# Varying a helical minibinder against a Bacteroidota nucleotidyltransferase domain protein

The target is a nucleotidyltransferase domain-containing protein from Bacteroidota, or possibly one domain of it: MNNIISSNIEKIRLFFEMHKIERAFIFGSAVTGEFNEESDLDFLVRFQPDLDPLEKGELWWNLHDKLRDFFNREIDIVTENSLKNPYFIEELNETKELIYEKQD

The starting design is a 65-residue minibinder: SRAALKAKLERYLLNALDPDQQDLVREAVDEYVAGNDEVTDDVVRRGLKEAFHIVVREDRARKRQ

Backbone model:
Amino acid sequence: MNNIISSNIEKIRLFFEMHKIERAFIFGSAVTGEFNEESDLDFLVRFQPDLDPLEKGELWWNLHDKLRDFFNREIDIVTENSLKNPYFIEELNETKELIYEKQD
Amino acid sequence: SRAALKAKLERYLLNALDPDQQDLVREAVDEYVAGNDEVTDDVVRRGLKEAFHIVVREDRARKRQ
């Protein structure tokens, strides 16, 4: 797990909990090793089931703002249910690392 | 610029929406950027909220038909 994530993991998990995230992964350069100070942080997230679509949108925007402010860099948040391209999905599944899962 | 604002809003909306809602993004974003051209956090956040609301509303309307 990349040090930018592992060093901040408690805060990151709190952000996800506060925004009704059921599970989250990192992917992209933070996993593949070309990560630097200018790299985006890429998160793949699943929201809790049965959220109103507008509430989910507001949670997504606020989570993005919180992460961007915290890390002072561009943040991508991709939802699991937005995934469309099977080649991207396959690549994503090969490189993603689990960083948060809501505990019962 | 409007082009920069449009590109940013489209990128975020496509990452947040279900695949069957993504075809509505271009029209919603074009409507918002017609009145806005700044790429500040406030303008982007308001644009995301407004465009997402439009997309969800239109998707719900077409599914009722």
């Amino acid at each position: 797990m990349n040090n930018i994530i592992s060093s901040n993991i408690e805060k990151i998990r709190l952000f996800f909990e506060m925004h009704k995230i059921e599970r989250a992964f990192i992917f992209g350069s933070a996993v593949t090793g070309e990560f630097n100070e200018e790299s985006d942080l890429d998160f793949l997230v699943r929201f809790q089931p049965d959220l109103d679509p507008l509430e989910k949108g507001e949670l997504w925007w606020n989570l993005h703002d919180k992460l961007r402010d915290f890390f002072n860099r561009e943040i991508d948040i991709v939802t699991e249910n937005s995934l469309k391209n099977p080649y991207f999905i396959e690549e994503l599944n090969e490189t993603k690392e689990l960083i948060y899962e809501k505990q019962d | 610029s409007r082009a920069a604002l449009k590109a940013k809003l489209e990128r975020y909306l496509l990452n947040a929406l279900d695949p069957d809602q993504q075809d509505l993004v271009r029209e919603a974003v074009d409507e918002y950027v017609a009145g806005n051209d700044e790429v500040t956090d406030d303008v982007v956040r308001r644009g995301l909220k407004e465009a997402f609301h439009i997309v969800v509303r239109e998707d719900r309307a077409r599914k009722r038909q």

The site combines a target helix bearing P53, L54, G57, W60, W61 and H64 with a stretch running from a strand at D76 to a loop at K84. The binder's first helix meets both, the start of its second lies near target S82, and its third follows the target helix.

All structures and outcomes here are computed predictions, with no experiment behind them. Each round compares one binder substitution with the reference, the best design so far.

## Round 1: D41E

Binder D41, in the third helix, forms a salt bridge with target R68. Glutamate keeps the charge and adds a methylene group.

The variant is far inferior by the score. It has no reliable placement on the target, so any explanation is an inference, but side-chain length may matter here as well as charge.

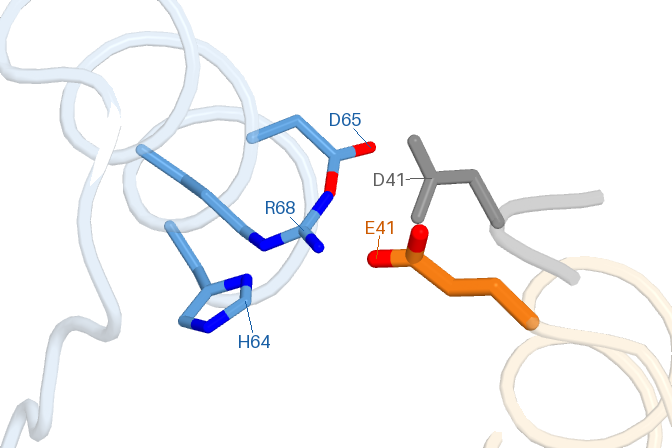
D41E, overlaid on the earlier pose, with the old side chain in gray, the new one in orange and target H64, D65 and R68 in blue. Here and below, any dashes link polar atoms that lie close in one sampled model; some don't hold up in repeat predictions, and the text doesn't count them.

## Round 2: Q22Y

In the binder's second helix, Q22 hydrogen bonds to the backbone of target S82. Tyrosine replaces its flexible amide with an aromatic ring.

By the score, this is far inferior to the reference, and the modelled complex is uncertain. The ring may be too bulky to sit beside the target backbone.

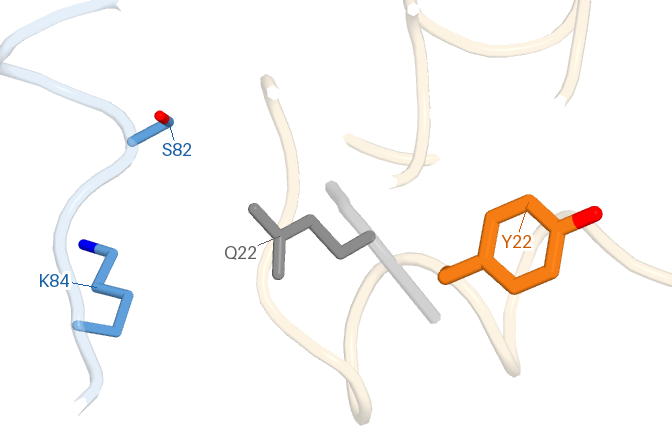
Q22Y beside target S82 and K84.

## Round 3: L17K

L17, in the loop after the binder's first helix, only grazes target N81 and S82. Lysine puts a positive charge there.

The result is far inferior by the score, with no dependable binding geometry. Leucine's faint contacts do not explain such a large drop, though it might support the binder's own fold.

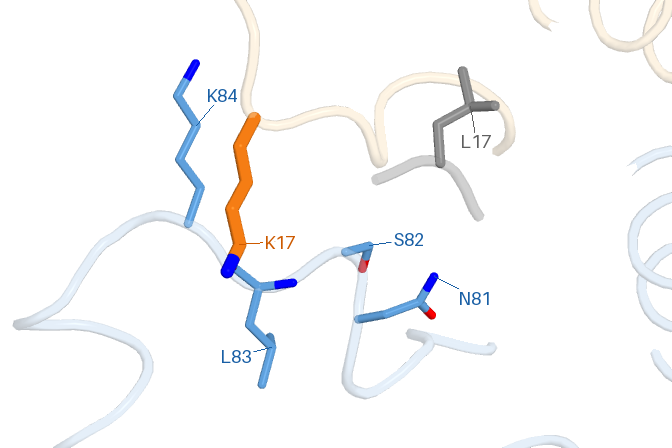
L17K on the earlier pose, near target N81, S82, L83 and K84.

## Round 4: R11N

From the first helix, binder R11 makes salt bridges with target D40 and D76. Asparagine is shorter and neutral.

This substitution is inferior by the score. Its contacts cannot be read with confidence, but asparagine probably lacks the reach and charge that this acidic patch favors.

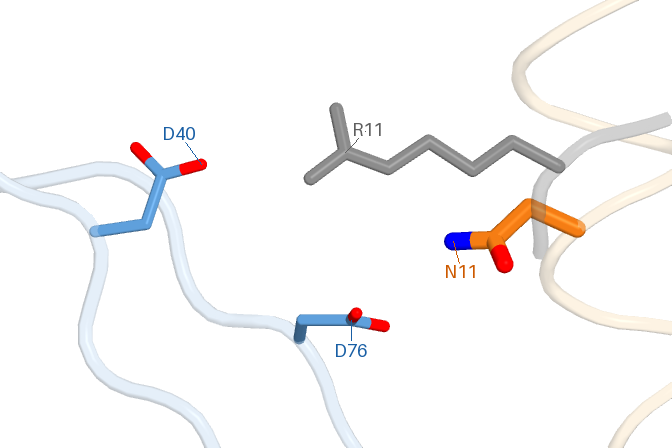
R11N with target D40 and D76.

## Round 5: R45A

Binder R45, in the third helix, lies against target D65 and pairs with its charge. Alanine trims the side chain to a methyl group.

The score marks the variant as far inferior, and its position on the target is unresolved. Alanine suits helices, so losing the long, charged side chain is a likelier cause than a disturbed backbone.

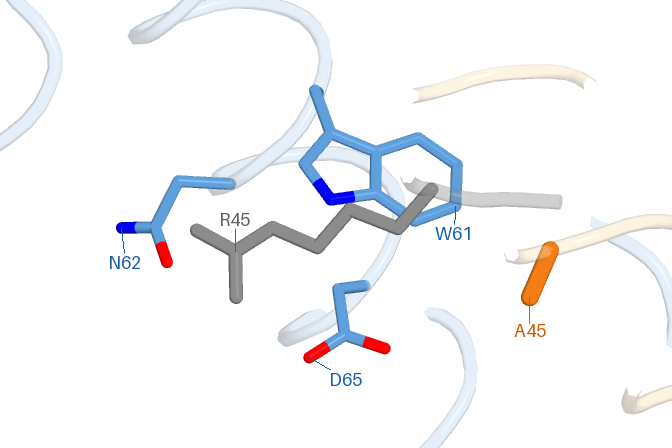
R45A near target W61, N62 and D65.

## Round 6: L48Q

L48, also in the binder's third helix, brushes target W60 and W61. Glutamine is similar in size but polar.

The design is far inferior by the score and yields no trustworthy arrangement of the chains. A polar amide is plausibly a poor neighbor for these tryptophan rings. The starting design remains the reference.

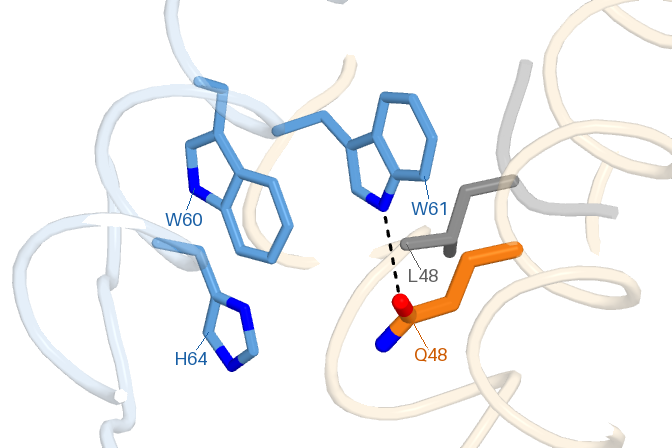
L48Q facing target W60, W61 and H64.

## Round 7: P19A

Binder P19 opens the second helix and rests against target S82 and K84. Alanine removes the ring and gives the backbone an NH group.

This variant is far superior by the score, and P19A is carried forward. A19 makes a backbone-to-backbone hydrogen bond with target N81. Proline cannot donate such a bond, which may explain the gain. Elsewhere, binder K8 no longer sits close to the like charge of target R68.

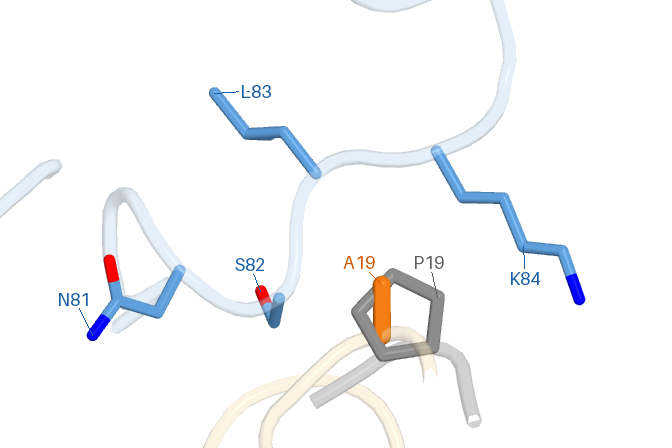
P19A alongside target N81, S82, L83 and K84.

## Round 8: F52S

In the third helix, binder F52 covers target L54, G57 and W61. Serine swaps its ring for a small hydroxyl group.

Against the new reference, it is far inferior by the score, and no clear binding mode emerges. Glycine has no side chain, so target G57 probably leaves a hollow that a ring can fill and serine cannot.

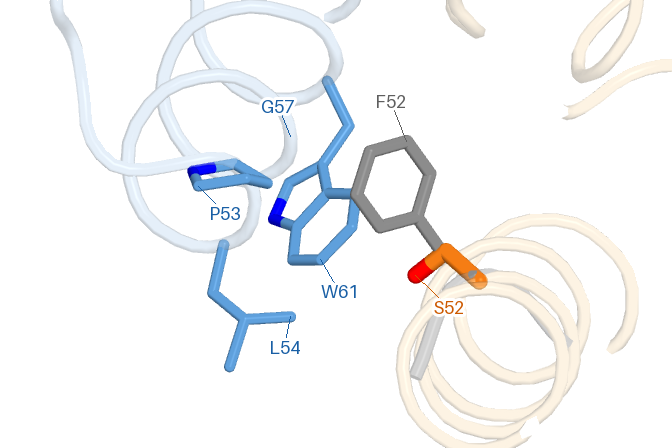
F52S superimposed on the earlier pose, with target P53, L54, G57 and W61.

## Round 9: A19T

Binder A19, whose backbone bonds to that of target N81, becomes threonine.

The substitution proves far inferior by the score, leaving the interface poorly defined. Threonine also has a backbone NH, so that group alone is not enough. Its branched side chain may crowd the target or unsettle the start of the helix.

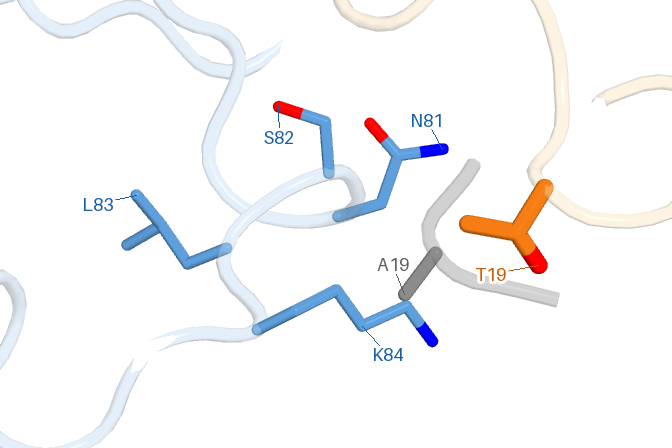
A19T next to target N81, S82, L83 and K84.

## Round 10: D18N

In the current reference, binder loop residue D18 forms a salt bridge with target K56 and touches N81. Asparagine keeps roughly the shape without the charge.

By the score, the variant is far inferior. The model cannot place it reliably, but the similarity in shape suggests that the negative charge matters.

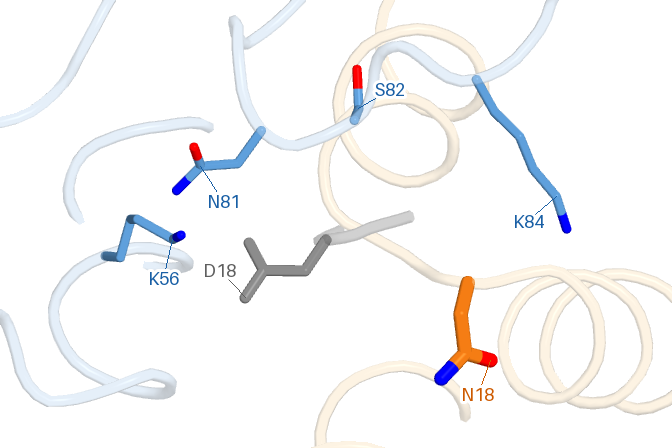
D18N laid onto the earlier pose, near target K56, N81, S82 and K84.

## Round 11: R45T

Binder R45 still pairs with target D65 in the reference. Here it becomes threonine, which is short, branched and neutral.

The outcome is far inferior by the score. T45 keeps no consistent contact with the target, so it is probably, like alanine, too short to span the gap.

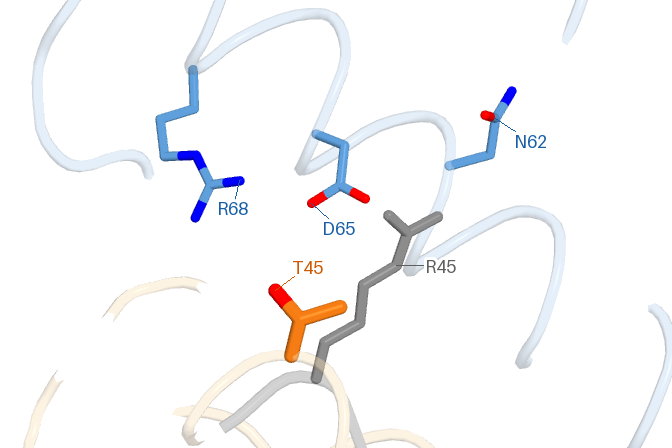
R45T with target N62, D65 and R68.

## Round 12: R45P

The same binder arginine, the partner of target D65, is now replaced by proline.

This too is far inferior by the score, and the predicted docking is unreliable. Besides lacking arginine's reach and charge, proline may distort the third helix.

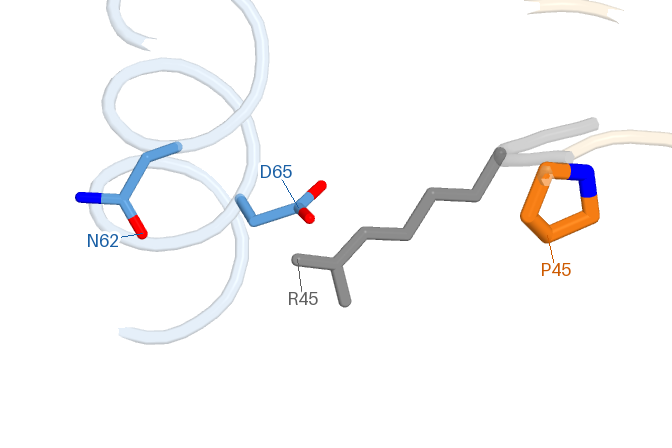
R45P opposite target N62 and D65.

## Round 13: Y12R

Binder Y12, in the first helix, nestles against target W60 and H64. Arginine trades its ring for a flexible, positively charged chain.

The score rates this variant far inferior, and its contacts are uncertain. The target's rings likely favor an aromatic partner at this spot.

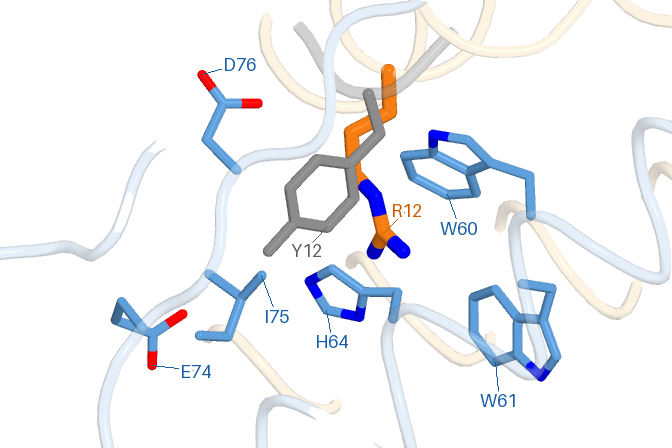
Y12R among target W60, W61, H64, E74, I75 and D76.

## Round 14: Q22D

Binder Q22 hydrogen bonds to the backbone of target S82. Aspartate is shorter and negatively charged.

The variant is far inferior by the score. D22 gives up that bond for a salt bridge with target K84, while binder A19 gains contact with target S82. In this design, the new contacts apparently fail to make up for the loss of glutamine.

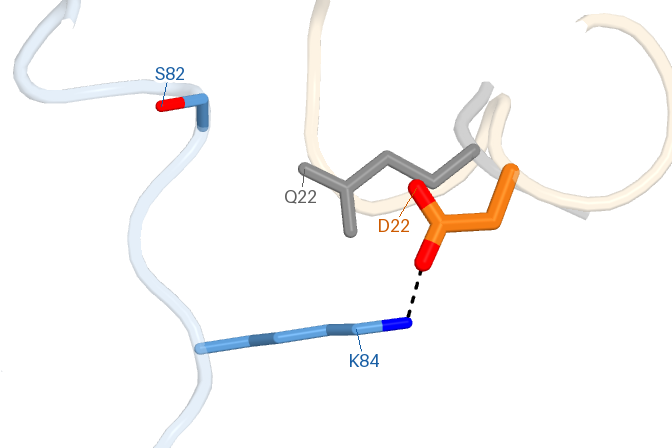
Q22D near target S82 and K84.

## Round 15: F52W

Binder F52, lying over target L54, G57 and W61, becomes tryptophan, whose larger ring system carries an NH group.

The design is superior by the score, so F52W joins P19A in the reference. W52 hydrogen bonds to the backbone of target P53 and presses against K56, G57 and W61. Binder A16 also gains a backbone hydrogen bond to target T79. The indole probably helps by keeping the hollow at G57 covered while adding a polar anchor.

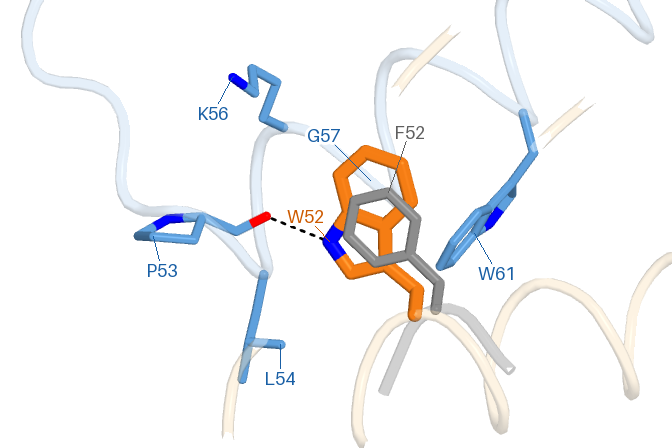
F52W with target P53, L54, K56, G57 and W61.

## Round 16: L48F

In this reference, binder L48 sits against target W60 and W61. Phenylalanine keeps the position nonpolar but makes it larger and aromatic.

By the score it is superior, and L48F is kept. F48 touches target G57 as well as both tryptophans. Binder Y12 and V44 gain contact with target W61 as binder K49 and W52 lose it, and binder A19 meets target S82. The ring seems to fill this nonpolar surface better, though the surrounding shifts may contribute.

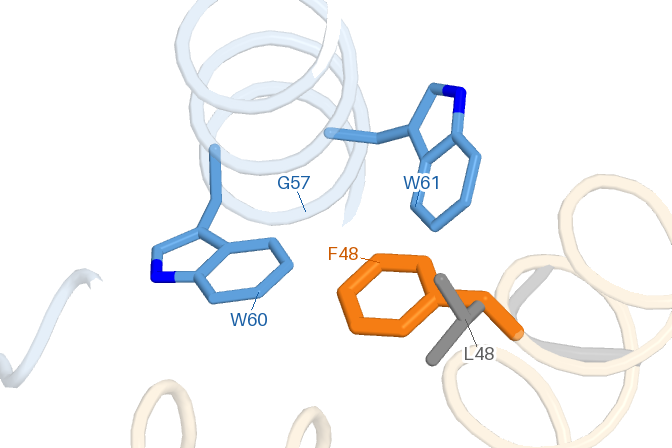
L48F beside target G57, W60 and W61.

## Round 17: Q22D

Aspartate again replaces binder Q22, which still bonds to the backbone of target S82, this time in a design carrying F48 and W52.

The variant is about level by the score, so the reference keeps Q22. D22 again pairs with target K84. Binder R11 gains a salt bridge with target D40, while binder D18 loses its bridge to target K56. The rebuilt aromatic packing may make the glutamine less important, though the contacts do not settle why this result differs from round 14.

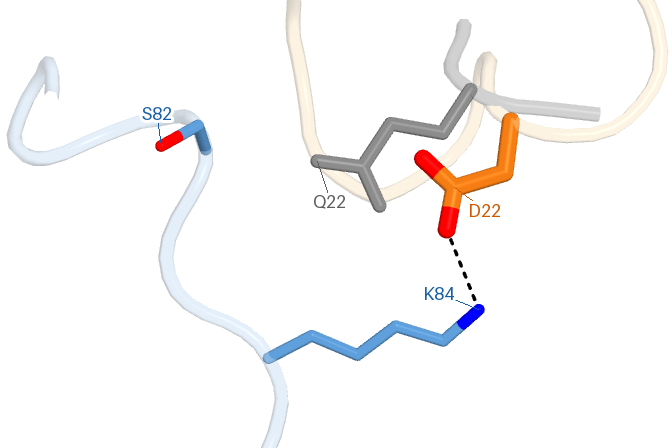
Q22D shown with target S82 and K84.

## The design with P19A, L48F and F52W

The best design in the series is: SRAALKAKLERYLLNALDADQQDLVREAVDEYVAGNDEVTDDVVRRGFKEAWHIVVREDRARKRQ

It is far superior to the starting design by the score, and its interface is predicted with confidence.

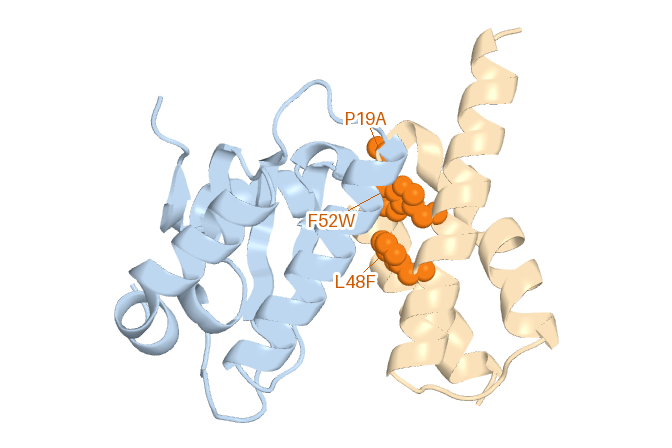
The whole final complex, with the target in pale blue, the binder in pale orange and the side chains from P19A, L48F and F52W as orange spheres.

## What this target wants from a binder

The predictions favor aromatic side chains at binder positions 12, 48 and 52. Y12 and F48 meet target W60 and W61, while W52 covers target G57 and bonds to the backbone of P53. Along target T79 to S82, they favor backbone hydrogen bonds involving binder N15, A16 and A19, with alanine preferred to proline or threonine at 19. Glutamine is the safer choice at binder 22, where the effect of aspartate depends on the rest of the design.

Around this core, the predictions favor complementary charges: binder R11 with target D76, binder D18 with target K56, and binder D41 with target R68. Arginine is also preferred at binder 45, although in the final model it rests on target W61 instead of pairing with D65, so its length may count as much as its charge.

They disfavor small or polar replacements for the nonpolar and aromatic core, neutral residues in place of R11 or D18, glutamate at 41, lysine at 17, tyrosine at 22, and short side chains or proline at 45.